The starting design is a nanobody that sits against a helical face of its target, a ribonuclease P protein component from Spirochaetes bacterium DG_61.

Target: MHGKKGEIFSRKERIGKQEDIKRLFERGSRYHSKQYTLILLENDLDRLRLAVSMRRKIGGSAVRNYEKRVCREFFRREQGRFGKGFDVLIIVKERTDNFHSSYAALRGLFNRGFHSYLTVHET

Starting nanobody: QVQLVESGGGLVQAGGTLKLSCAASGSTSNIYLMAWYRQAPGKQRELVASIISGGSTYYADSVKGRFTISKDNAENTLYLRMNSLKPEDTAVYYCKALSRARGRSDAYWGQGTQVTVSS

Predicted structure:
């Protein structure tokens, strides 16, 4: 049995309200890779928050739960590198074949997205 | 107010190495991103590499694998180590800092340092 603690976000790191997630979809800045889309929107908090969404046809509940765990594990490990003050949405567009490859893809996408956002939205 | 002073540019043969420095002074505690840009004659200024205060780095495709951005927080100094230099790397290199205080975000630029790579 895998530990449930490892898959549960802190409430402070989760985007809990549907209206906040809708605002991300409507107003967020979008960055793309083959497997993922990253959406960033500034928040007025002193932290990052995460939501994960998926294409309908990605698979059943087991596949969807695994893909959420990949994204959440990446976020848990890496969020300190990107600062604070953002709501972050990851849209999973393809299944993970290899955890290491998907992790690297997320890291590259986050690096590109945050750096692009910050250098474009200066002043 | 942030002042940025670049150094370390010069003339170097293709395949060579240079290390650029950018010393930041003034109100540096609110800097959240520092970057190197470059501008070759007749071209637009382009982002070369950037670093977020939390450590995340980004590189333009043209320099990835050859250049390394880093920052010494104790000295408030940004570095760009440039390896395997090519003639197309010839440009004036500029240091940039983004600072946020009291809800405002401000950009600061250095005066630039010339890098010339001869074939």
């Amino acid at each position: 049995m895998h530990g449930k603690k490892g898959e549960i976000f802190s409430r402070k790191e989760r985007i809990g309200k549907q209206e906040d997630i809708k605002r991300l979809f409507e107003r967020g800045s979008r960055y793309h890779s083959k497997q993922y889309t990253l959406i960033l929107l500034e928040n007025d908090l002193d932290r990052l928050r995460l939501a994960v969404s998926m294409r309908r046809k990605i698979g059943g509940s087991a596949v969807r739960n695994y893909e959420k765990r990949v994204c959440r594990e990446f976020f848990r490990r890496e969020q300190g590198r990107f600062g604070k003050g953002f709501d972050v949405l990851i849209i999973v567009k393809e299944r993970t074949d290899n955890f290491h490859s998907s992790y690297a893809a997320l890291r590259g996408l986050f690096n590109r997205g945050f750096h692009s956002y910050l250098t474009v939205h200066e002043t | 107010q942030v002042q940025l002073v670049e150094s370390g540019g010069g003339l170097v043969q293709a395949g060579g190495t240079l290390k650029l420095s950018c010393a930041a002074s003034g109100s540096t505690s609110n800097i959240y991103l520092m970057a190197w840009y470059r501008q070759a004659p007749g071209k637009q200024r382009e982002l070369v590499a950037s670093i977020i205060s939390g450590g995340s780095t980004y590189y333009a495709d043209s320099v990835k694998g050859r250049f390394t951005i880093s920052k010494d927080n104790a000295e408030n100094t940004l570095y760009l180590r440039m390896n395997s230099l090519k003639p197309e790397d010839t440009a004036v290199y500029y240091c940039k800092a983004l600072s946020r205080a009291r809800g405002r975000s401000d950009a600061y630029w250095g005066q630039g340092t010339q890098v010339t790579v001869s074939s």

Both chains are numbered sequentially, without an antibody numbering scheme. Nothing here is measured: structures and binding effects are all computed.

The binder's CDR2 loop lies against target R81, F82, N111 and H115. CDR1 rests on target L118 and T119, while K96 in CDR3 forms a salt bridge with target E122. Each trial changes the parent sequence, the best design so far.

## Positions 52, 56 and 105

What happens with I to V at position 52, S to G at 56 and S to T at 105? I52 touches target F82, H115 and L118, S56 hydrogen-bonds to target R81, N111 and H115, and S105 grazes target T123.

The calculation strongly disfavors the variant and finds no reliable placement. Trimming two CDR2 side chains probably removes too much support.

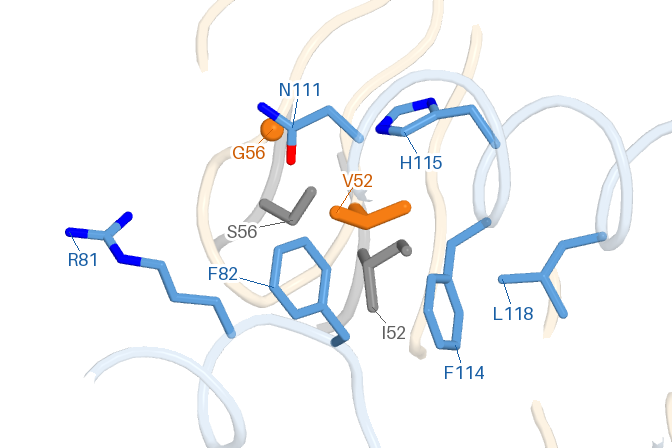
I to V at 52 and S to G at 56 near target F82 and H115, with old side chains gray, new ones orange and target residues blue. Here and below, any dashes link polar atoms that lie close in one sampled model; the text follows the consensus of the predictions, so the two can differ.

## Positions 50 and 52

S50 hydrogen-bonds to target H115, which I52 also touches. What about S to T at position 50 and I to Q at 52?

Binding is far less likely, by the model, and the arrangement is uncertain. A polar amide may suit the surface around target F82 poorly.

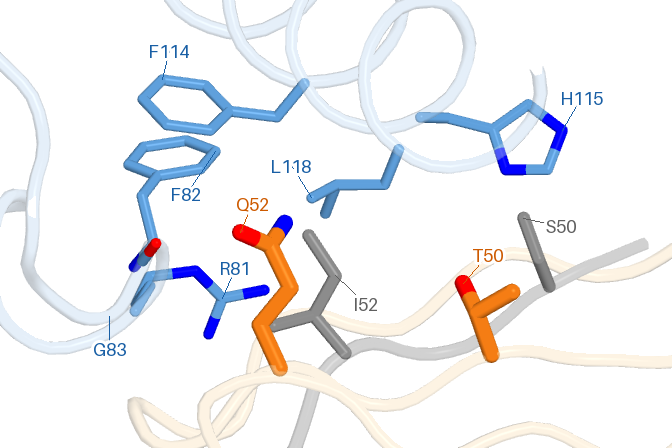
S to T at 50 and I to Q at 52 near target F82 and H115.

## Positions 32, 52 and 105

How do Y to R at position 32, I to L at 52 and S to H at 105 fare? Y32 and I52 both touch target L118, while S105 makes little contact.

This is expected to be a stronger binder and becomes the parent sequence. L52 keeps target F82 and H115, H105 reaches target L118, and R32 has no lasting partner. Binder R100 gains a salt bridge to target D44, which may contribute.

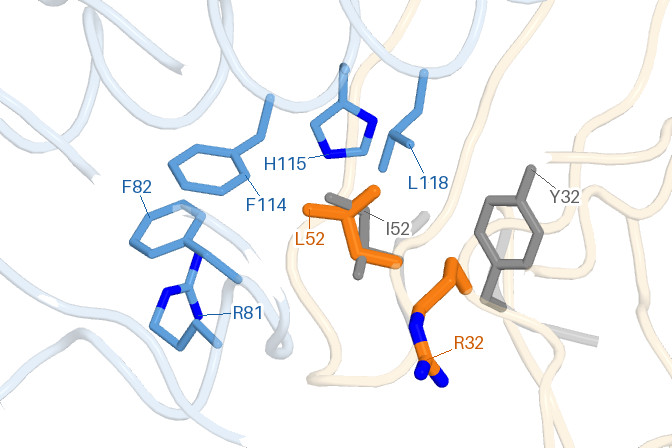
Y to R at 32 and I to L at 52 near target F82, H115 and L118.

## Positions 56, 58 and 98

S56 and Y58 meet target H115, and L98 touches target L118 and E122. What follows from S to K at position 56, Y to S at 58 and L to W at 98?

The variant is predicted to bind much more weakly, although W98 adds contacts. K56 loses the side-chain hydrogen bonds to target N111 and H115 and approaches target R107, whose positive charge probably repels it.

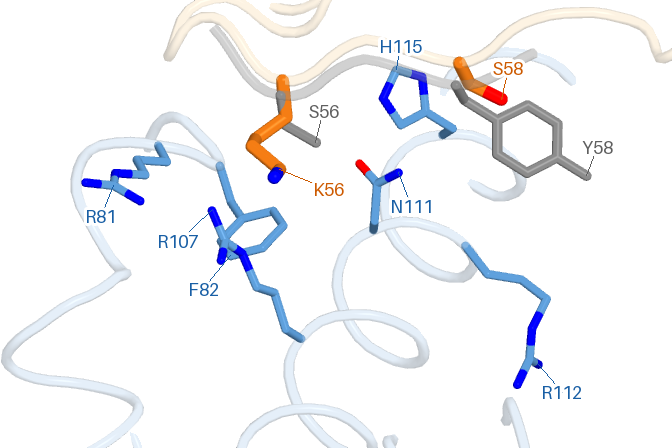
S to K at 56 and Y to S at 58 near target R107, N111 and H115.

## Positions 58 and 107

What about Y to D at position 58 and A to V at 107? Y58 leans on target H115, and A107 only brushes target E122.

The calculation favors the pair, and both carry forward. D58 keeps its contact, V107 rests against target E122, and binder R100 gains target E42. Valine plausibly fills space that alanine leaves empty.

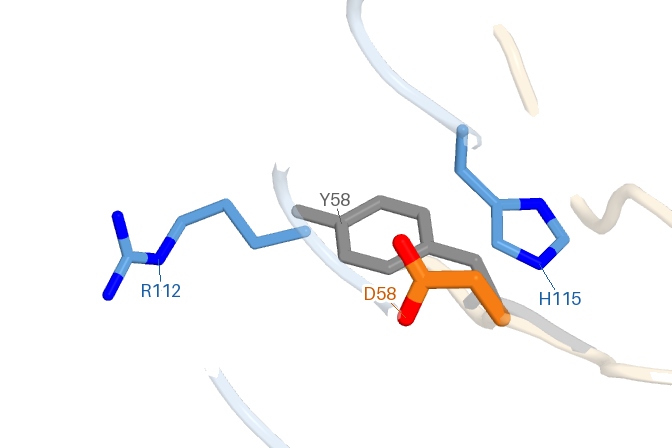
Y to D at 58 near target R112 and H115.

## Positions 58, 105 and 107

In the parent sequence, D58 touches target H115, H105 hydrogen-bonds to target E42, and V107 meets target E122. What do D to Y at position 58, H to S at 105 and V to A at 107 do?

The result is expected to be a weaker binder. S105 makes a backbone hydrogen bond to target T123, but the smaller side chains give up target E42 and most contact with E122, the likely cost.

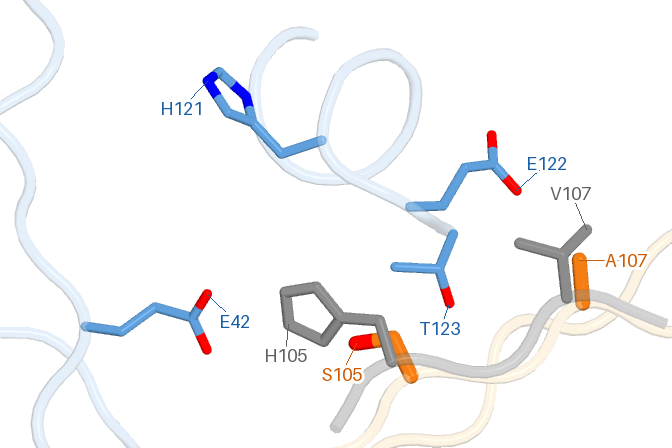
H to S at 105 and V to A at 107 near target E42 and E122.

## Positions 33, 56 and 58

How does the design take L to V at position 33, S to V at 56 and D to T at 58? L33 covers target L118 and T119; S56 and D58 meet target H115.

The set is predicted to be very damaging, leaving no dependable complex. Valine lacks serine's hydrogen-bonding hydroxyl and leucine's reach, and either could matter.

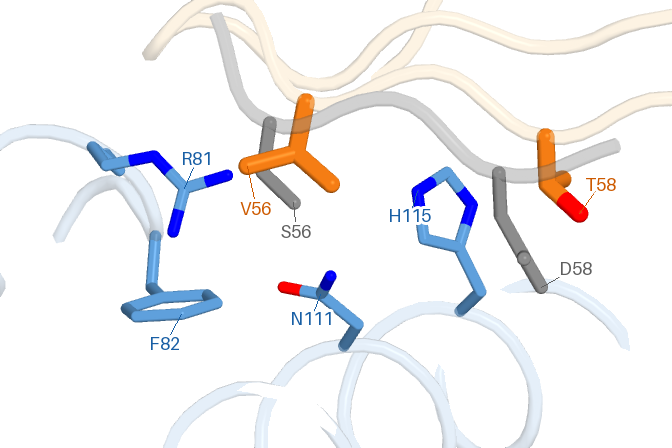
S to V at 56 and D to T at 58 near target N111 and H115.

## Positions 33, 51 and 98

L33 and L98 lie against target L118, while I51 skims target H115. What comes of L to G at position 33, I to R at 51 and L to F at 98?

Binding is less likely, by the model. F98 keeps target L118 and R51 adds little, but G33 nearly loses contact, suggesting that leucine's packing there is missed.

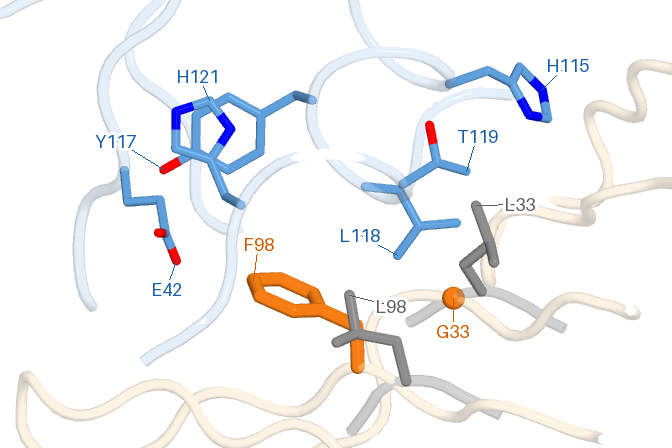
L to G at 33 and L to F at 98 near target L118 and T119.

## Positions 33, 50 and 52

What about L to N at position 33, S to Y at 50 and L to W at 52? L33 touches target L118, S50 bonds to target H115, and L52 contacts target F82, F114 and H115.

The variant is heavily disfavored by the calculation, with no convincing fit. Two large rings may crowd target H115.

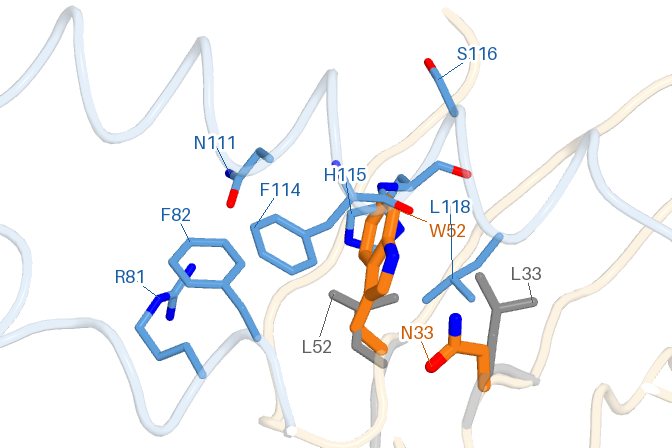
L to N at 33 and L to W at 52, overlaid on the earlier pose near target F82, H115 and L118.

## Positions 55, 56 and 100

G55 grazes target R81, S56 bonds to its backbone, and R100 forms salt bridges with target E42 and D44. How do G to H at position 55, S to T at 56 and R to L at 100 compare?

They are predicted to weaken binding greatly. T56 loses that backbone bond and its contact with target F82, and L100 touches target E42 and F86 without salt bridges. Both losses plausibly count.

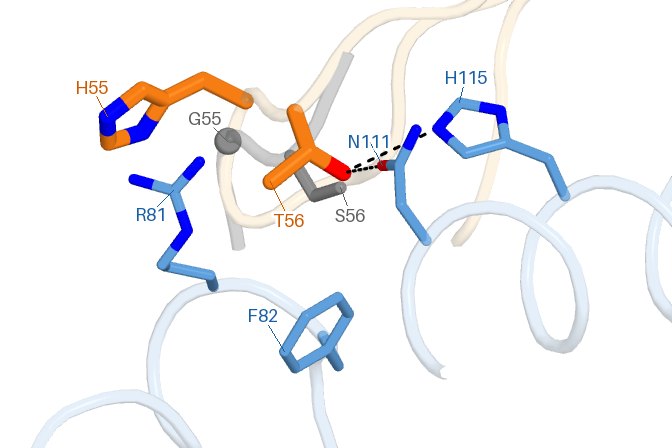
G to H at 55 and S to T at 56 near target R81 and F82.

## Positions 50, 58 and 98

What follows from S to L at position 50, D to N at 58 and L to F at 98? S50 and D58 meet target H115, and L98 touches target L118.

A much weaker binder is expected, with no settled position. Losing the hydroxyl at 50 is one possible cause.

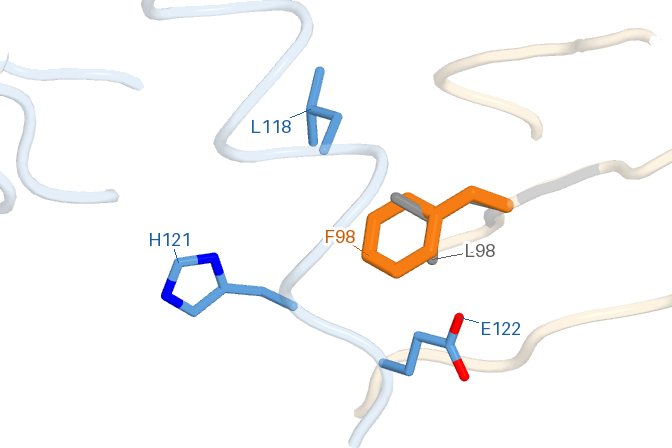
L to F at 98, overlaid on the earlier pose near target L118 and E122.

## Positions 32 and 52

R32 lightly touches target K84 and L118, while L52 nestles against target F82 and F114. What about R to F at position 32 and L to R at 52?

The pair is predicted to be severely damaging, and no trustworthy complex emerges. Arginine probably fits badly against those nonpolar rings.

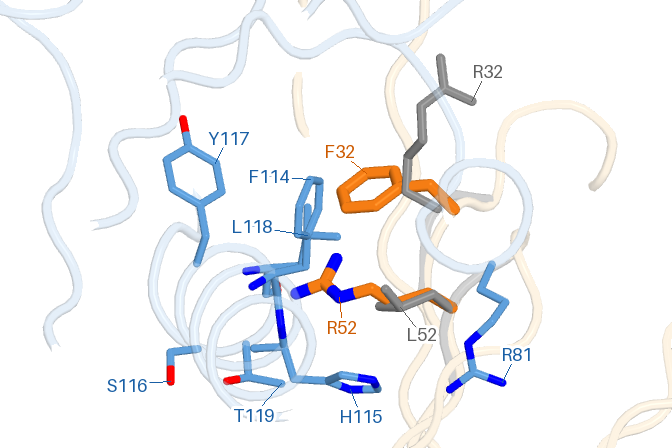
R to F at 32 and L to R at 52, overlaid on the earlier pose near target F114 and L118.

## Positions 33, 54 and 57

How do L to E at position 33, G to K at 54 and T to F at 57 fare? L33 covers target L118, G54 skims target R81, and T57 brushes target N111.

The variant is far less likely to bind, by the model, which cannot place it reliably. Glutamate beside target L118 and lysine near target R81 both look ill matched.

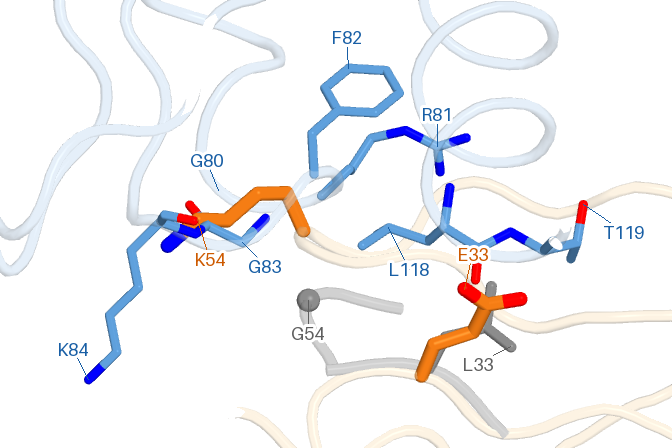
L to E at 33 and G to K at 54, overlaid on the earlier pose near target R81 and L118.

## Positions 56, 58 and 101

S56 bonds to target R81, N111 and H115, D58 touches target H115, and A101 has no regular partner. What do S to D at position 56, D to Y at 58 and A to R at 101 bring?

The variant is predicted to bind more tightly and becomes the parent sequence. D56 keeps serine's bonds and adds a salt bridge to target R81, the likeliest explanation. Y58 touches target H115, and R101 stays unengaged.

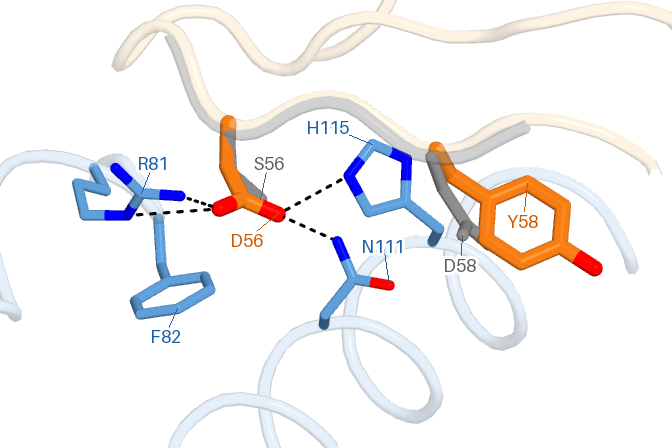
S to D at 56 and D to Y at 58 near target R81, N111 and H115.

## Positions 53 and 58

What about S to R at position 53 and Y to L at 58? S53 grazes target G83, and Y58 rests on target H115.

The calculation disfavors them by a wide margin. L58 keeps its contact and R53 finds none. Binder D56 gains a salt bridge to target R107 but loses its packing on target R81 and F82 and its backbone bond to R81, suggesting a shifted loop.

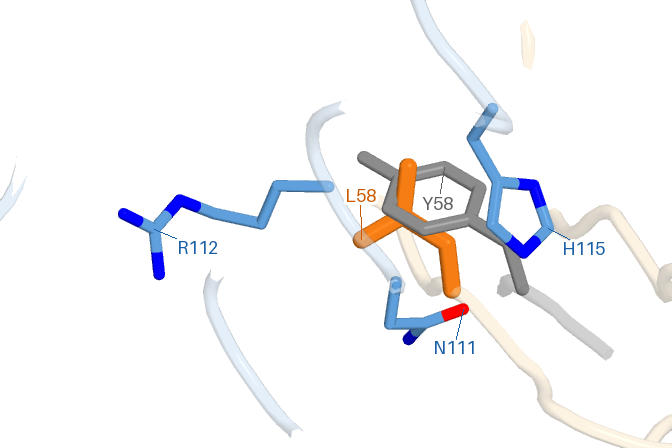
Y to L at 58 near target N111, R112 and H115.

## Positions 55, 56 and 57

G55 lies beside target R81, D56 pairs with it, and T57's backbone bonds to target N111. What happens with G to L at position 55, D to Y at 56 and T to D at 57?

Much weaker binding is predicted, without a credible arrangement. Tyrosine cannot supply the salt bridge, and the added bulk may distort the turn.

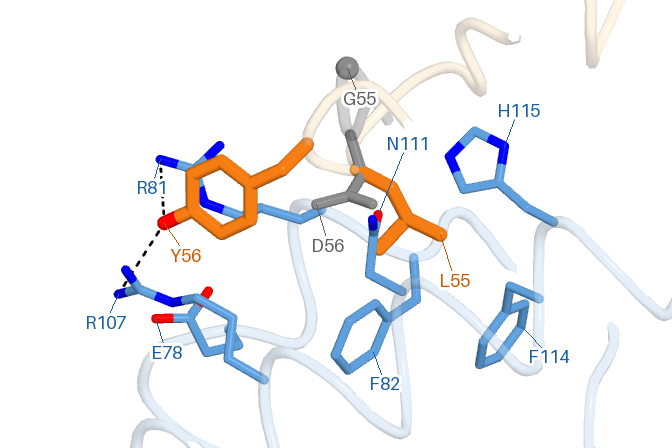
G to L at 55 and D to Y at 56 near target R81 and N111.

## Positions 52, 56 and 100

How do L to T at position 52, D to S at 56 and R to Y at 100 compare? L52 touches target F82 and F114, D56 pairs with target R81, and R100 with target E42 and D44.

This is expected to be a weaker binder. T52 bonds to target R81's backbone but leaves both rings. The salt bridges from binder positions 56, 96 and 100 vanish, probably outweighing the new contacts.

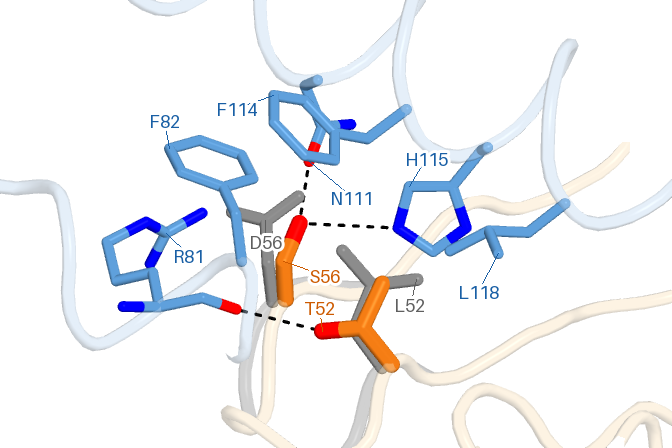
L to T at 52 and D to S at 56 near target R81, F82 and F114.

## Positions 54, 56 and 100

G54 skims target G80, R81 and G83, while D56 and R100 hold their salt bridges. What comes of G to R at position 54, D to S at 56 and R to Y at 100?

The combination is predicted to be highly damaging. Y100 hydrogen-bonds to target E42, but S56 loses target R81 and F82. R54 approaches target K84, where repulsion may compound the lost salt bridges.

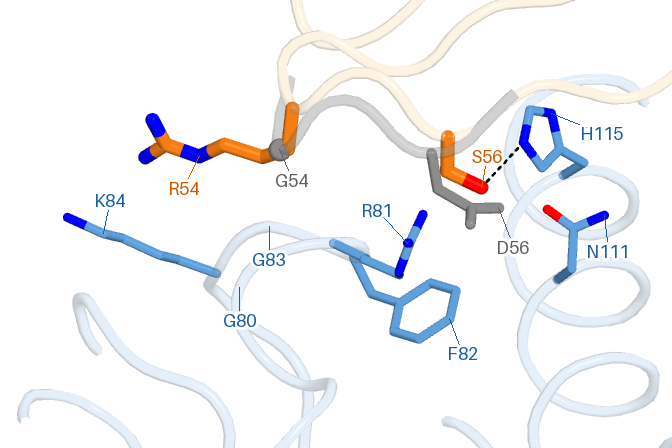
G to R at 54 and D to S at 56 near target R81 and K84.

## The resulting design

The best design carries Y to R at position 32, I to L at 52, S to D at 56, A to R at 101, S to H at 105 and A to V at 107. It is predicted to bind far more tightly than the start, with a confidently modelled interface.

Final nanobody: QVQLVESGGGLVQAGGTLKLSCAASGSTSNIRLMAWYRQAPGKQRELVASILSGGDTYYADSVKGRFTISKDNAENTLYLRMNSLKPEDTAVYYCKALSRRRGRHDVYWGQGTQVTVSS

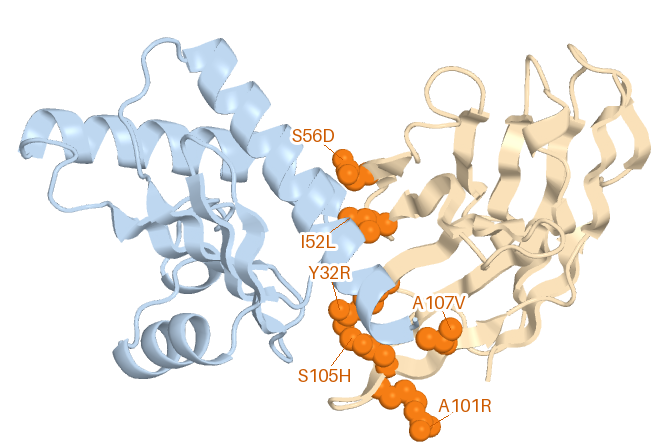
The final complex, with target pale blue, binder pale orange and side chains that differ from the start as orange spheres.

What does this target want? Every trial combines changes, so individual preferences are inferences. The predictions favor a compact CDR2 around target H115: serine at 50 for a hydrogen bond, leucine at 52 against target F82 and F114, and aspartate at 56 to engage target R81, N111 and H115. Position 58 accommodates tyrosine or aspartate.

They also favor leucines at 33 and 98 over target L118, and partners for the target's acids: K96 and V107 at E122, R100 at E42 and D44, and H105 at E42. They disfavor larger side chains at 50, bulk replacing the glycines at 54 and 55, positive charge at 52 through 56, and small or polar residues at 33.